Scientist: The target is HutX, a cytosolic heme carrier protein from Pseudomonadota, and the binder is an antibody Fv.

Target sequence: MNAPATSLAERLAADADGILENLAREYGVSLLDVVTAMPEAGPGAMRTLLPGDRFADVMAEISHWGDVTLLTHSADAILEFHGRVPVGRSAHGFFNLRGGGSLSGHIRADRCTTIALVERPFMGLATASVIFFNPDGGAMYKVFVRRNKDKSLDAEQLVRFRALAAAKTCCGGCQGEGSCGD

Starting Fv: VH: EVQLVESGGALVQPGRSLRLSCAASGFTFSNYVMHWVRQAPGKGLEWVSGISQEGDWTGYADSVKGRFTISRDNAKNSLYLQVNSLRAEDTALYYCVKGREGFWDLYYLLSPFDYWGQGTLVTVSS VL: DIVMTQFPLSLPVTPGEPASISCRSSQSLWSILDLYPLDWYLQKPGQSPQLLIYLEVVRASGVPDRFSGSGSGTDFTLKISRVEAEDVGVYYCMQKSGDPTFGQGTRLEIK

Folding the sequences together gives this model.
């Protein structure tokens, strides 16, 4: 099954569901390689790649989404935070999350090389996530659009998620019309 | 096609031991968490034991801890359950069960019991 | 262990009519991404159990859309919008937040 049966791209085109981390292990590649092999658009699935230097802009956008699921996913733990991602501030070589209560932290934003916006089924249910990748192609953490009690995705967050994906070639909230600033 | 074929069930006296086997085919056996689930005649389902794809993680129901040992041989595509110190309440049809995912990813905790074998009957009677 | 309690234990139904089976856990189930590890299995007469619904709501491959699941926290429901003769059997809920445990089963019969 691993090496000779199908390419990673064919496997993802045939089945957009599944655990991407398992595919990475099966094919002997990084998680970023798996996400990169996804089609940019397809039935029930899409992904957009942004350069890592968009980190601060993407986090600022996410801070306006309201309650989300921020998730760290390593071989040893899945840790979830349910709530609003606070506004962050760069200082002292970190991007610093300064929540008024429940979430705070310090992120090595300069370690982020790629940001992926991924829409796909997971375990038979829709997902939309922002994945921050380190230089090894591993996920630093993920931010998922909120799931309602009926298991649907939050409609307002999904609109904002898709708008962020659509603005990949130009930072459409920048100064001046049609241009990007620092 | 996924196939799970159990064997090794028998009629035995209390205190004896058996080794149950499950031969797997139709999937890459070494990629999946496997389980044993039992059903006493005319009764409901009871999870007995589970094992990760490399065998480094095992779990047991309290009713069988210390008496039963799950193992696997990935080279032979086989799952085993050593059942020791058998009691009358261990009388049941024992199903081999394939999980949907491997333990490499902690999302396996969401994985259902995907496929079930036909079972092998253990009867413990004096 | 988390105890799963099913209601009713016996459910006679006329074909074409709806059916509803409830399952209650003795404590809240944990989740990942708000996906709760609560499954439903169907054991048809003389057969091994088969997966019907997983993660509360997701139909397994080949399961008709007349089957639906729902729930939250400790209370879970399986619904069949129109019962057919092939739906006869024992329905089990099962949780995997802790060591896996099954409900007692609900025997669905044609009346």
């Amino acid at each position: 099954m691993n090496a000779p049966a199908t390419s990673l791209a064919e496997r993802l085109a045939a089945d957009a569901d599944g655990i991407l981390e398992n595919l990475a292990r099966e094919y002997g590649v990084s998680l970023l390689d798996v996400v990169t092999a996804m089609p940019e658009a397809g039935p029930g699935a899409m992904r957009t790649l942004l350069p890592g230097d968009r980190f601060a802009d993407v986090m600022a956008e996410i801070s306006h989404w309201g309650d989300v699921t921020l998730l760290t996913h390593s071989a040893d733990a899945i840790l979830e935070f349910h709530g609003r991602v606070p506004v962050g501030r760069s200082a002292h070589g970190f991007f610093n999350l300064r929540g008024g209560g429940s979430l705070s932290g310090h992120i090595r934003a300069d370690r982020c090389t790629t940001i992926a916006l991924v829409e796909r089924p997971f375990m038979g249910l829709a997902t939309a996530s922002v994945i921050f990748f380190n230089p090894d192609g591993g996920a630093m953490y993920k931010v998922f659009v909120r799931r309602n009690k009926d298991k649907s995705l939050d409609a307002e967050q999904l609109v904002r998620f898709r708008a962020l994906a659509a603005a990949k070639t130009c930072c459409g909230g920048c100064q001046g019309e049609g241009s990007c600033g620092d | 096609e996924v196939q799970l074929v159990e064997s090794g069930g028998a009629l035995v006296q209390p205190g004896r031991s058996l080794r149950l086997s499950c031969a797997a085919s139709g999937f890459t056996f070494s990629n999946y968490v496997m389980h044993w689930v039992r059903q006493a005649p005319g009764k409901g389902l009871e999870w007995v034991s589970g094992i990760s794809q490399e065998g480094d993680w095992t779990g047991y129901a309290d009713s069988v801890k210390g008496r039963f040992t799950i193992s696997r041989d990935n080279a032979k595509n086989s799952l085993y359950l050593q059942v020791n110190s058998l009691r009358a309440e261990d009388t049941a049809l024992y199903y081999c069960v394939k999980g949907r995912e491997g333990f490499w990813d902690l999302y396996y905790l969401l994985s259902p019991f995907d496929y079930w074998g036909q079972g092998t009957l253990v009867t413990v009677s004096s | 262990d988390i105890v799963m309690t099913q209601f009713p234990l016996s459910l006679p139904v006329t074909p074409g009519e709806p059916a509803s089976i409830s399952c209650r856990s003795s404590q809240s189930l944990w989740s990942i991404l708000d996906l709760y590890p609560l499954d439903w299995y169907l054991q048809k007469p003389g057969q091994s159990p088969q997966l019907l619904i997983y993660l509360e709501v997701v139909r397994a491959s080949g399961v008709p859309d007349r089957f639906s699941g729902s729930g939250s926290g400790t209370d879970f429901t399986l619904k069949i919008s129109r019962v057919e003769a092939e739906d006869v059997g024992v329905y089990y809920c099962m949780q995997k937040s802790g060591d896996p445990t099954f409900g007692q089963g609900t025997r669905l019969e044609i009346k």

What is the site like?

Colleague: It spans strands bearing L71, I78, E80 and F122, a helix bearing N22 and R25, and loops containing I19, M123, R147 and K151. Target residues have no prefix, while H: and L: mark the binder's heavy and light chains, each numbered sequentially. All structures and outcomes here are computed, with no experiment behind them.

Scientist: Each candidate is built on the template, the best design so far. Is binding predicted to be weaker or stronger with L:L33F, L:L35Y and L:Y36H in CDR-L1?

Colleague: Much weaker. In the template, L:L33 nestles among T69, L71, F122 and F144, L:L35 lies against F122, L125 and R147, and L:Y36 grazes K151. The candidate cannot be placed reliably. Rings may be too bulky for the leucine sites, though no substitution is isolated.

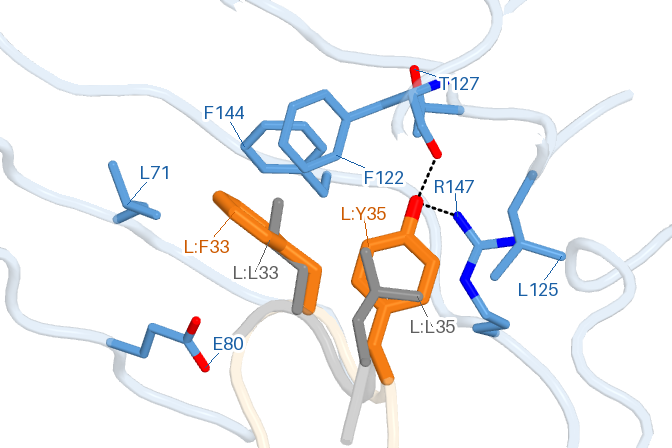
L:L33F and L:L35Y near L71, F122 and R147, with old side chains gray, new ones orange and target residues blue. These views use one predicted model apiece and draw its polar contacts as dashes; the description keeps to bonds found in a majority of the models.

Scientist: Could H:Y107H in CDR-H3 and L:V58K in CDR-L2 give a tighter hold?

Colleague: No, a looser hold is predicted. The tyrosine touches I19, H73, I78 and F122, whereas histidine keeps only I19. Lysine leaves L125 to hydrogen-bond with the G124 backbone, and H:E101 loses its bond to N22. The lost hydrophobic contact is a plausible cost.

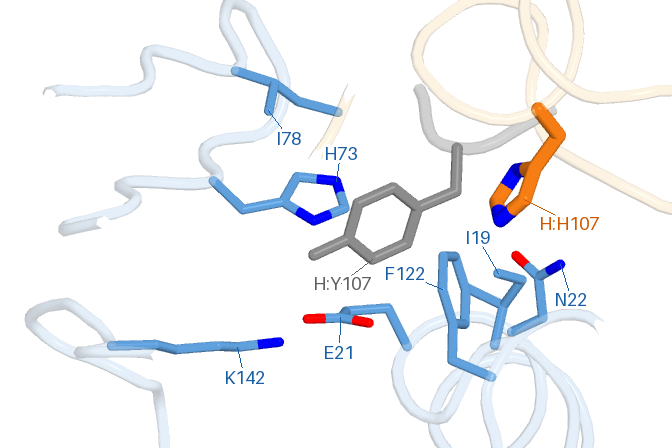
H:Y107H beside I19, H73, I78 and F122.

Scientist: What would you anticipate from L:S31K, L:I32N and L:L33H?

Colleague: A large decline in predicted binding. L:S31 and L:I32 only skim the target around E80, but L:L33 fills a hydrophobic spot, which polar histidine probably suits poorly. With no dependable placement for this candidate, that remains an inference.

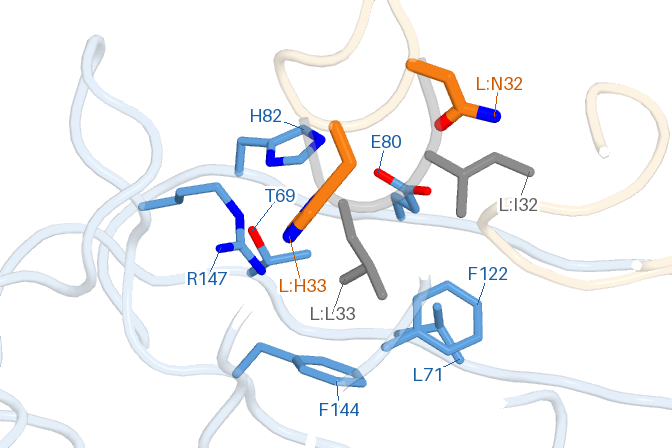
L:L33H and L:I32N near L71, E80 and F144.

Scientist: Against the template, do H:E101I and H:W104Y in CDR-H3 improve binding?

Colleague: No, predicted binding is on a par, so the template stays. Isoleucine trades I19 and the N22 hydrogen bond for M123, and tyrosine gives up tryptophan's contact with R25. H:D105 now bonds to N22, so gains and losses may cancel.

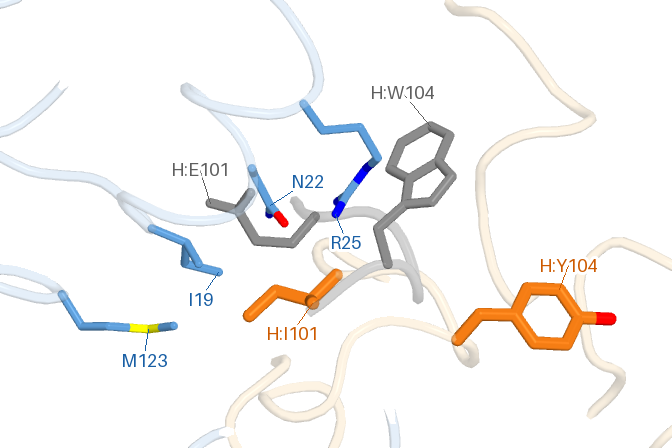
H:E101I and H:W104Y with I19, N22, R25 and M123.

Scientist: Weaker or stronger with H:G102S, L:D34Y and L:L55F?

Colleague: Weaker, as modelled. Position H:102 still brushes N22, and L:55 still meets M123. The CDR-L1 tyrosine adds a hydrogen bond to H82, and H:D105 gains a salt bridge to R25, but H:E101 loses its N22 bond. Removing negative charge near R147 and K151 may hurt, though the contacts give no clear answer.

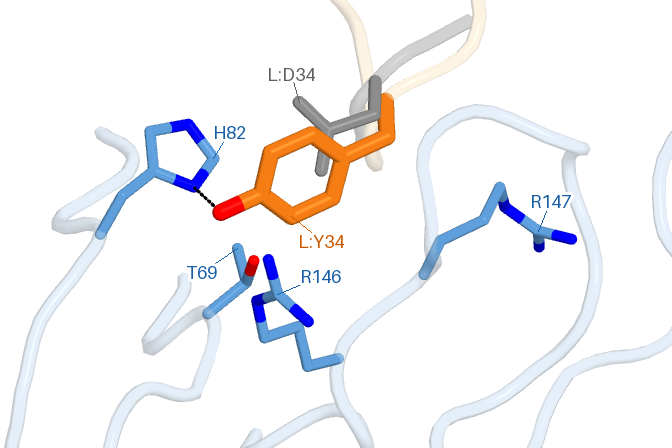
L:D34Y near T69, H82 and R147.

Scientist: Could H:G99P and L:Y36T tighten the hold?

Colleague: Yes, a tighter hold is predicted, and this becomes the template. H:99 stays off the target, and L:36 still only grazes K151. Elsewhere, H:F103 gains N22 and R25, and H:D105 forms a salt bridge with R25, although L:L33 loses a backbone bond to R147. Proline may stiffen the base of CDR-H3, but either substitution could be responsible.

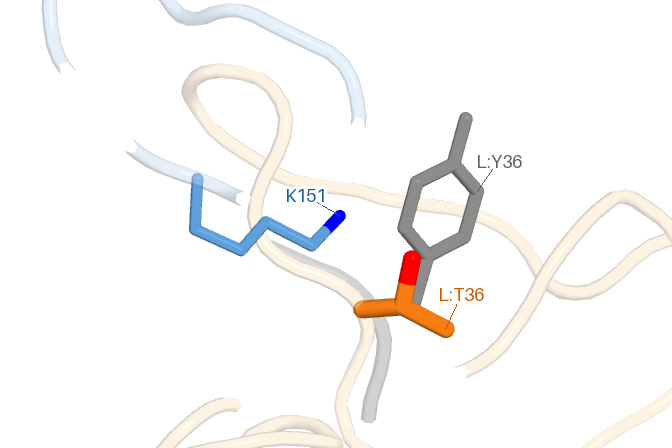
L:Y36T beside K151.

Scientist: What do you expect from H:D105Q with L:L33S?

Colleague: A decline in predicted binding. Glutamine exchanges the R25 salt bridge for a hydrogen bond to N22. Serine adds a bond to E80 but abandons L71 and F144. The new polar contacts apparently cannot repay the lost charge pairing and hydrophobic burial.

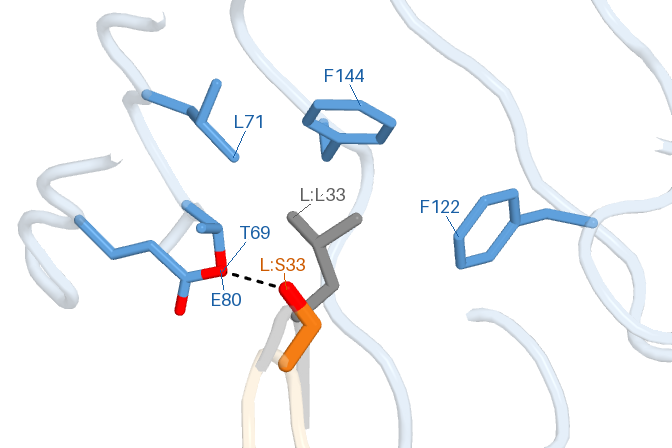
L:L33S near L71, E80 and F144.

Scientist: Does H:E101Y alone improve on the template?

Colleague: Yes, predicted binding improves, and it is carried forward. Glutamate here touches just I19. Tyrosine lies against D17, I19 and M123 and hydrogen-bonds to D17, while H:L110 also reaches M123. A ring with a hydroxyl seems well matched to hydrophobic side chains bordered by an acid.

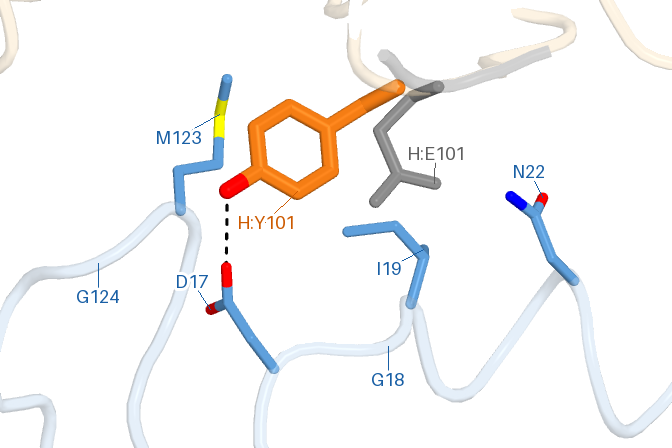
H:E101Y among D17, I19 and M123.

Scientist: Weaker or stronger with L:I32Y, L:L35W and L:L55Y?

Colleague: Weaker in the prediction, despite new contacts. L:Y32 reaches L71 and I78, and L:Y55 keeps M123. L:W35 bonds to the F122 and M123 backbone but leaves R147, and H:L110 loses M123. The larger rings may disturb the fit of neighboring loops.

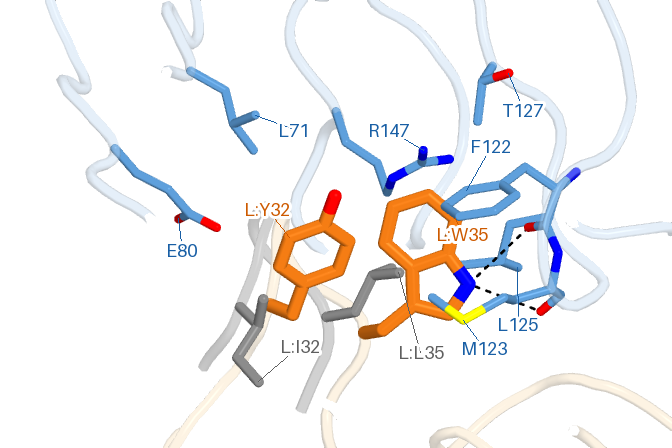
L:L35W and L:I32Y near L71, F122, M123 and R147.

Scientist: Could L:L35D by itself give a tighter hold?

Colleague: No, the modelled hold is far looser. Aspartate forms a salt bridge with R147 and touches L125, but loses leucine's contact with F122, and L:D34 slips off R147. Placing a charge in hydrophobic surroundings probably costs more than the bridge returns. Since candidates with tyrosine or tryptophan here also fall behind, size may matter too.

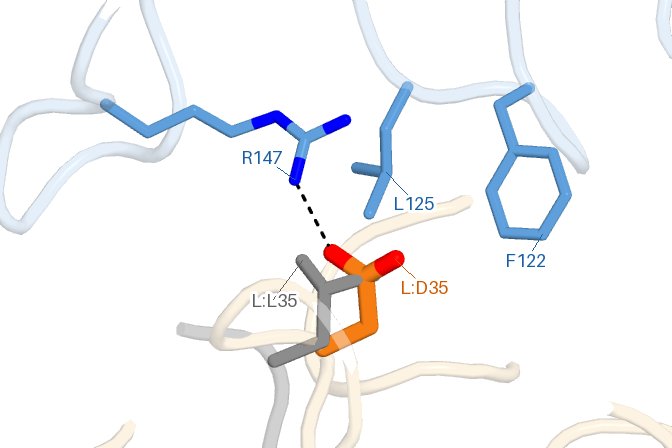
L:L35D with F122, L125 and R147.

Scientist: What would you anticipate from H:Y101Q and H:F103S?

Colleague: A decline in expected binding. Glutamine keeps M123 but loses D17 and I19. Serine bonds to R25, giving up phenylalanine's contacts with I19, F122 and M123. Losing both CDR-H3 rings likely leaves that hydrophobic patch poorly covered.

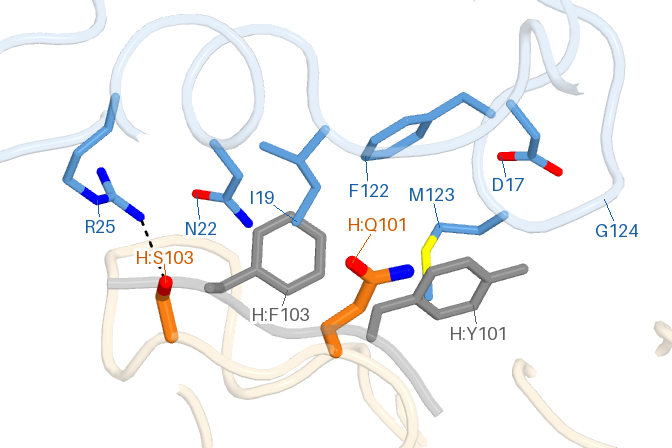
H:Y101Q and H:F103S near D17, I19, R25 and M123.

Scientist: Compared with the template, do L:I32H, L:D34L and L:V57H improve binding?

Colleague: No, predicted binding declines sharply, and the Fv shifts on the target. L:H32 gains a bond to E80, but L:L34 loses the bonds to T69 and K151, and L:H57 moves from K151 to L125. Even H:Y101 loses its D17 bond. The light chain's grip around K151 may help set the whole orientation.

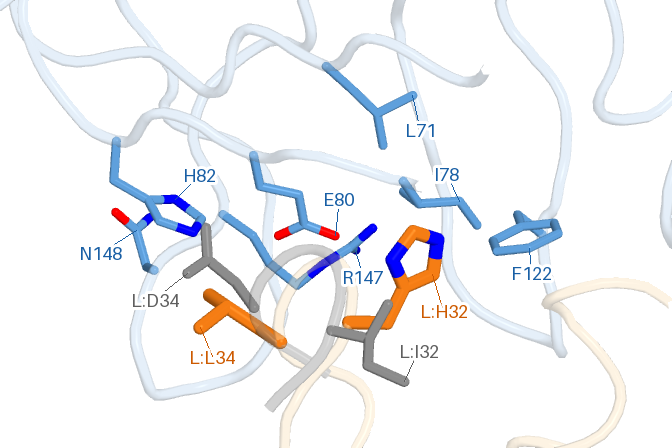
L:D34L and L:I32H near I78, E80 and R147.

Scientist: Weaker or stronger with H:D105N and H:L110F in CDR-H3?

Colleague: Weaker, by prediction. Aspartate rests against H73, whereas asparagine merely brushes N22. Phenylalanine keeps leucine's contact with M123. Together with the glutamine candidate, this suggests a preference for the acid at H:105, though neither candidate changes it alone.

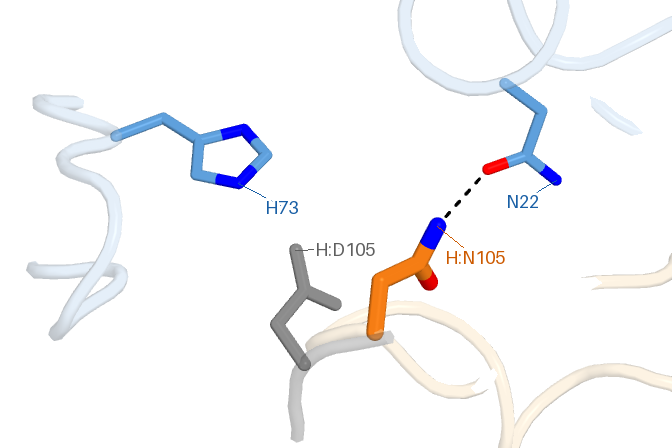
H:D105N with N22 and H73.

Scientist: Could H:R100K, H:Y107M and H:L109F, all in CDR-H3, tighten the hold?

Colleague: Yes, the computed hold is tighter, and all three enter the template. Methionine meets I78 as tyrosine does, and the other positions stay clear of the target before and after. The contacts don't explain the gain, which might come from the loop's internal packing.

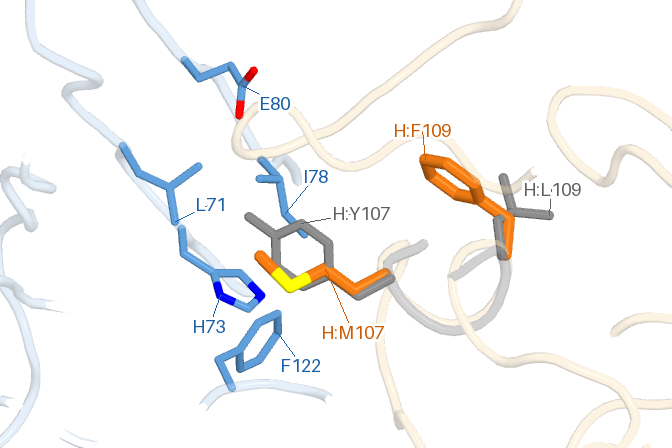
H:Y107M and H:L109F with L71, H73, I78 and F122.

Scientist: What do you expect from H:S111Q and L:S31W?

Colleague: A decline in modelled binding. The serines lightly touch M123 and E80, respectively, and neither replacement settles on the target. H:L110 also loses M123. Small residues may fit better at these margins.

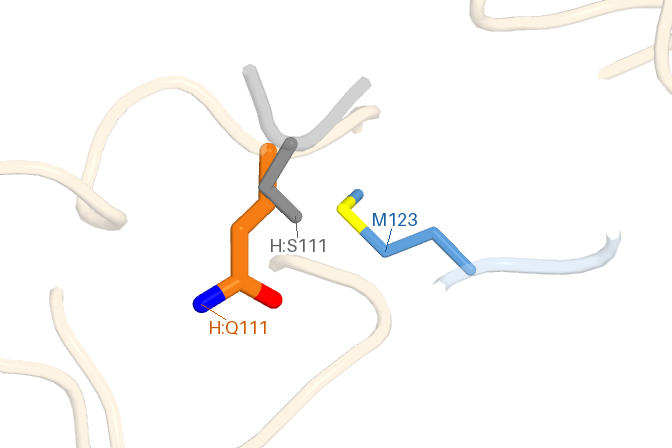
H:S111Q near M123.

Scientist: Do H:Y101H, H:L106M and H:S111N improve on the template?

Colleague: No, predicted binding declines. Methionine extends from I78 to D76 and A77, and asparagine grazes M123 as serine does. Histidine, however, loses D17 and I19, while H:F103 leaves F122 and M123 and H:D105 loses its bond to H73. Histidine may be too short to stand in for tyrosine.

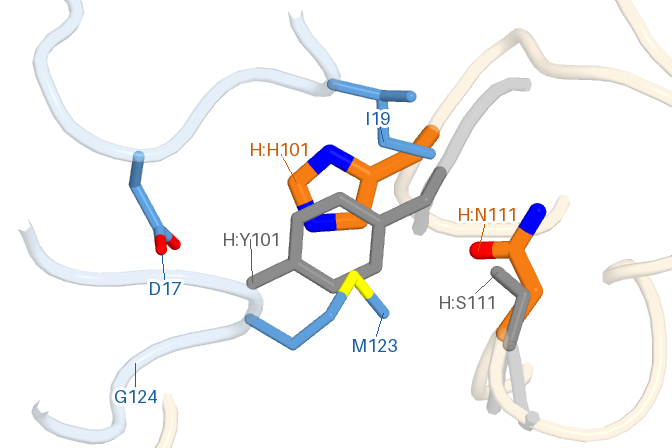
H:Y101H and H:S111N near D17, I19 and M123.

Scientist: Weaker or stronger with L:D34N and L:E56Y?

Colleague: Weaker, as computed. Asparagine hardly reaches R147 and loses the backbone bond to K151, and L:L35 also leaves R147. In CDR-L2, tyrosine replaces the K151 salt bridge with a hydrogen bond and packing. Removing both acids probably spoils the match with this basic loop.

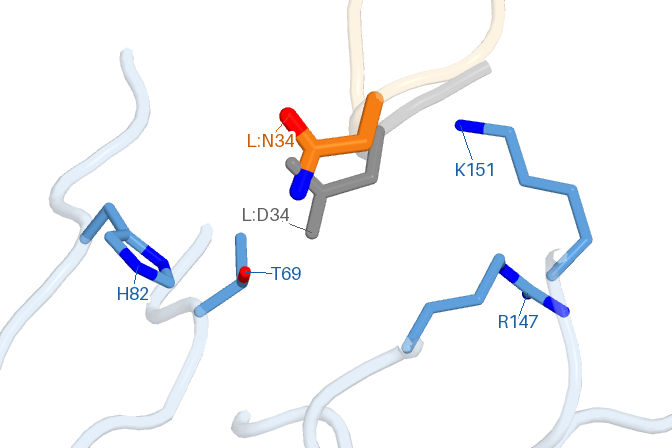
L:D34N near R147 and K151.

Scientist: Which design is best overall?

Colleague: The one carrying H:G99P, H:R100K, H:E101Y, H:Y107M, H:L109F and L:Y36T. It is predicted to bind far better than the starting Fv, with a confidently modelled interface.

Final Fv: VH: EVQLVESGGALVQPGRSLRLSCAASGFTFSNYVMHWVRQAPGKGLEWVSGISQEGDWTGYADSVKGRFTISRDNAKNSLYLQVNSLRAEDTALYYCVKPKYGFWDLMYFLSPFDYWGQGTLVTVSS VL: DIVMTQFPLSLPVTPGEPASISCRSSQSLWSILDLTPLDWYLQKPGQSPQLLIYLEVVRASGVPDRFSGSGSGTDFTLKISRVEAEDVGVYYCMQKSGDPTFGQGTRLEIK

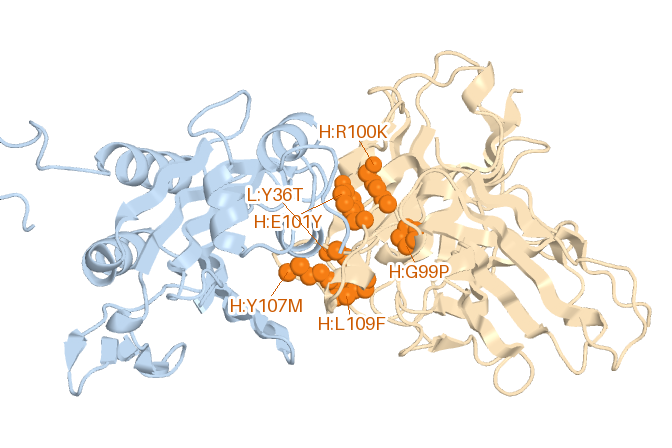
The final complex, with the target pale blue, the binder pale orange and side chains that differ from the start as orange spheres.

Scientist: So what does this target want from a binder?

Colleague: The predictions favor hydrophobic coverage with polar partners at its edges. In CDR-H3, that means tyrosine at H:101 for D17, I19 and M123, phenylalanine at H:103 for I19, F122 and M123, and aspartate at H:105 for H73. Hydrophobic side chains at H:106 and H:107 cover I78, and H:L110 meets M123.

In the light chain, they favor leucine at L:33 against L71 and F144, leucine at L:35 against F122 and R147, and acids at L:34 and L:56 beside R147 and K151. Positions with little direct contact are worth exploring too, since they change in improved candidates.

The evidence is most direct for H:101 and L:35, where single substitutions isolate the effect; the rest is inferred from combinations. The predictions argue against bulky rings or polar groups at the CDR-L1 leucines, neutralizing those acids, and giving up hydrophobic contact for an extra hydrogen bond or salt bridge.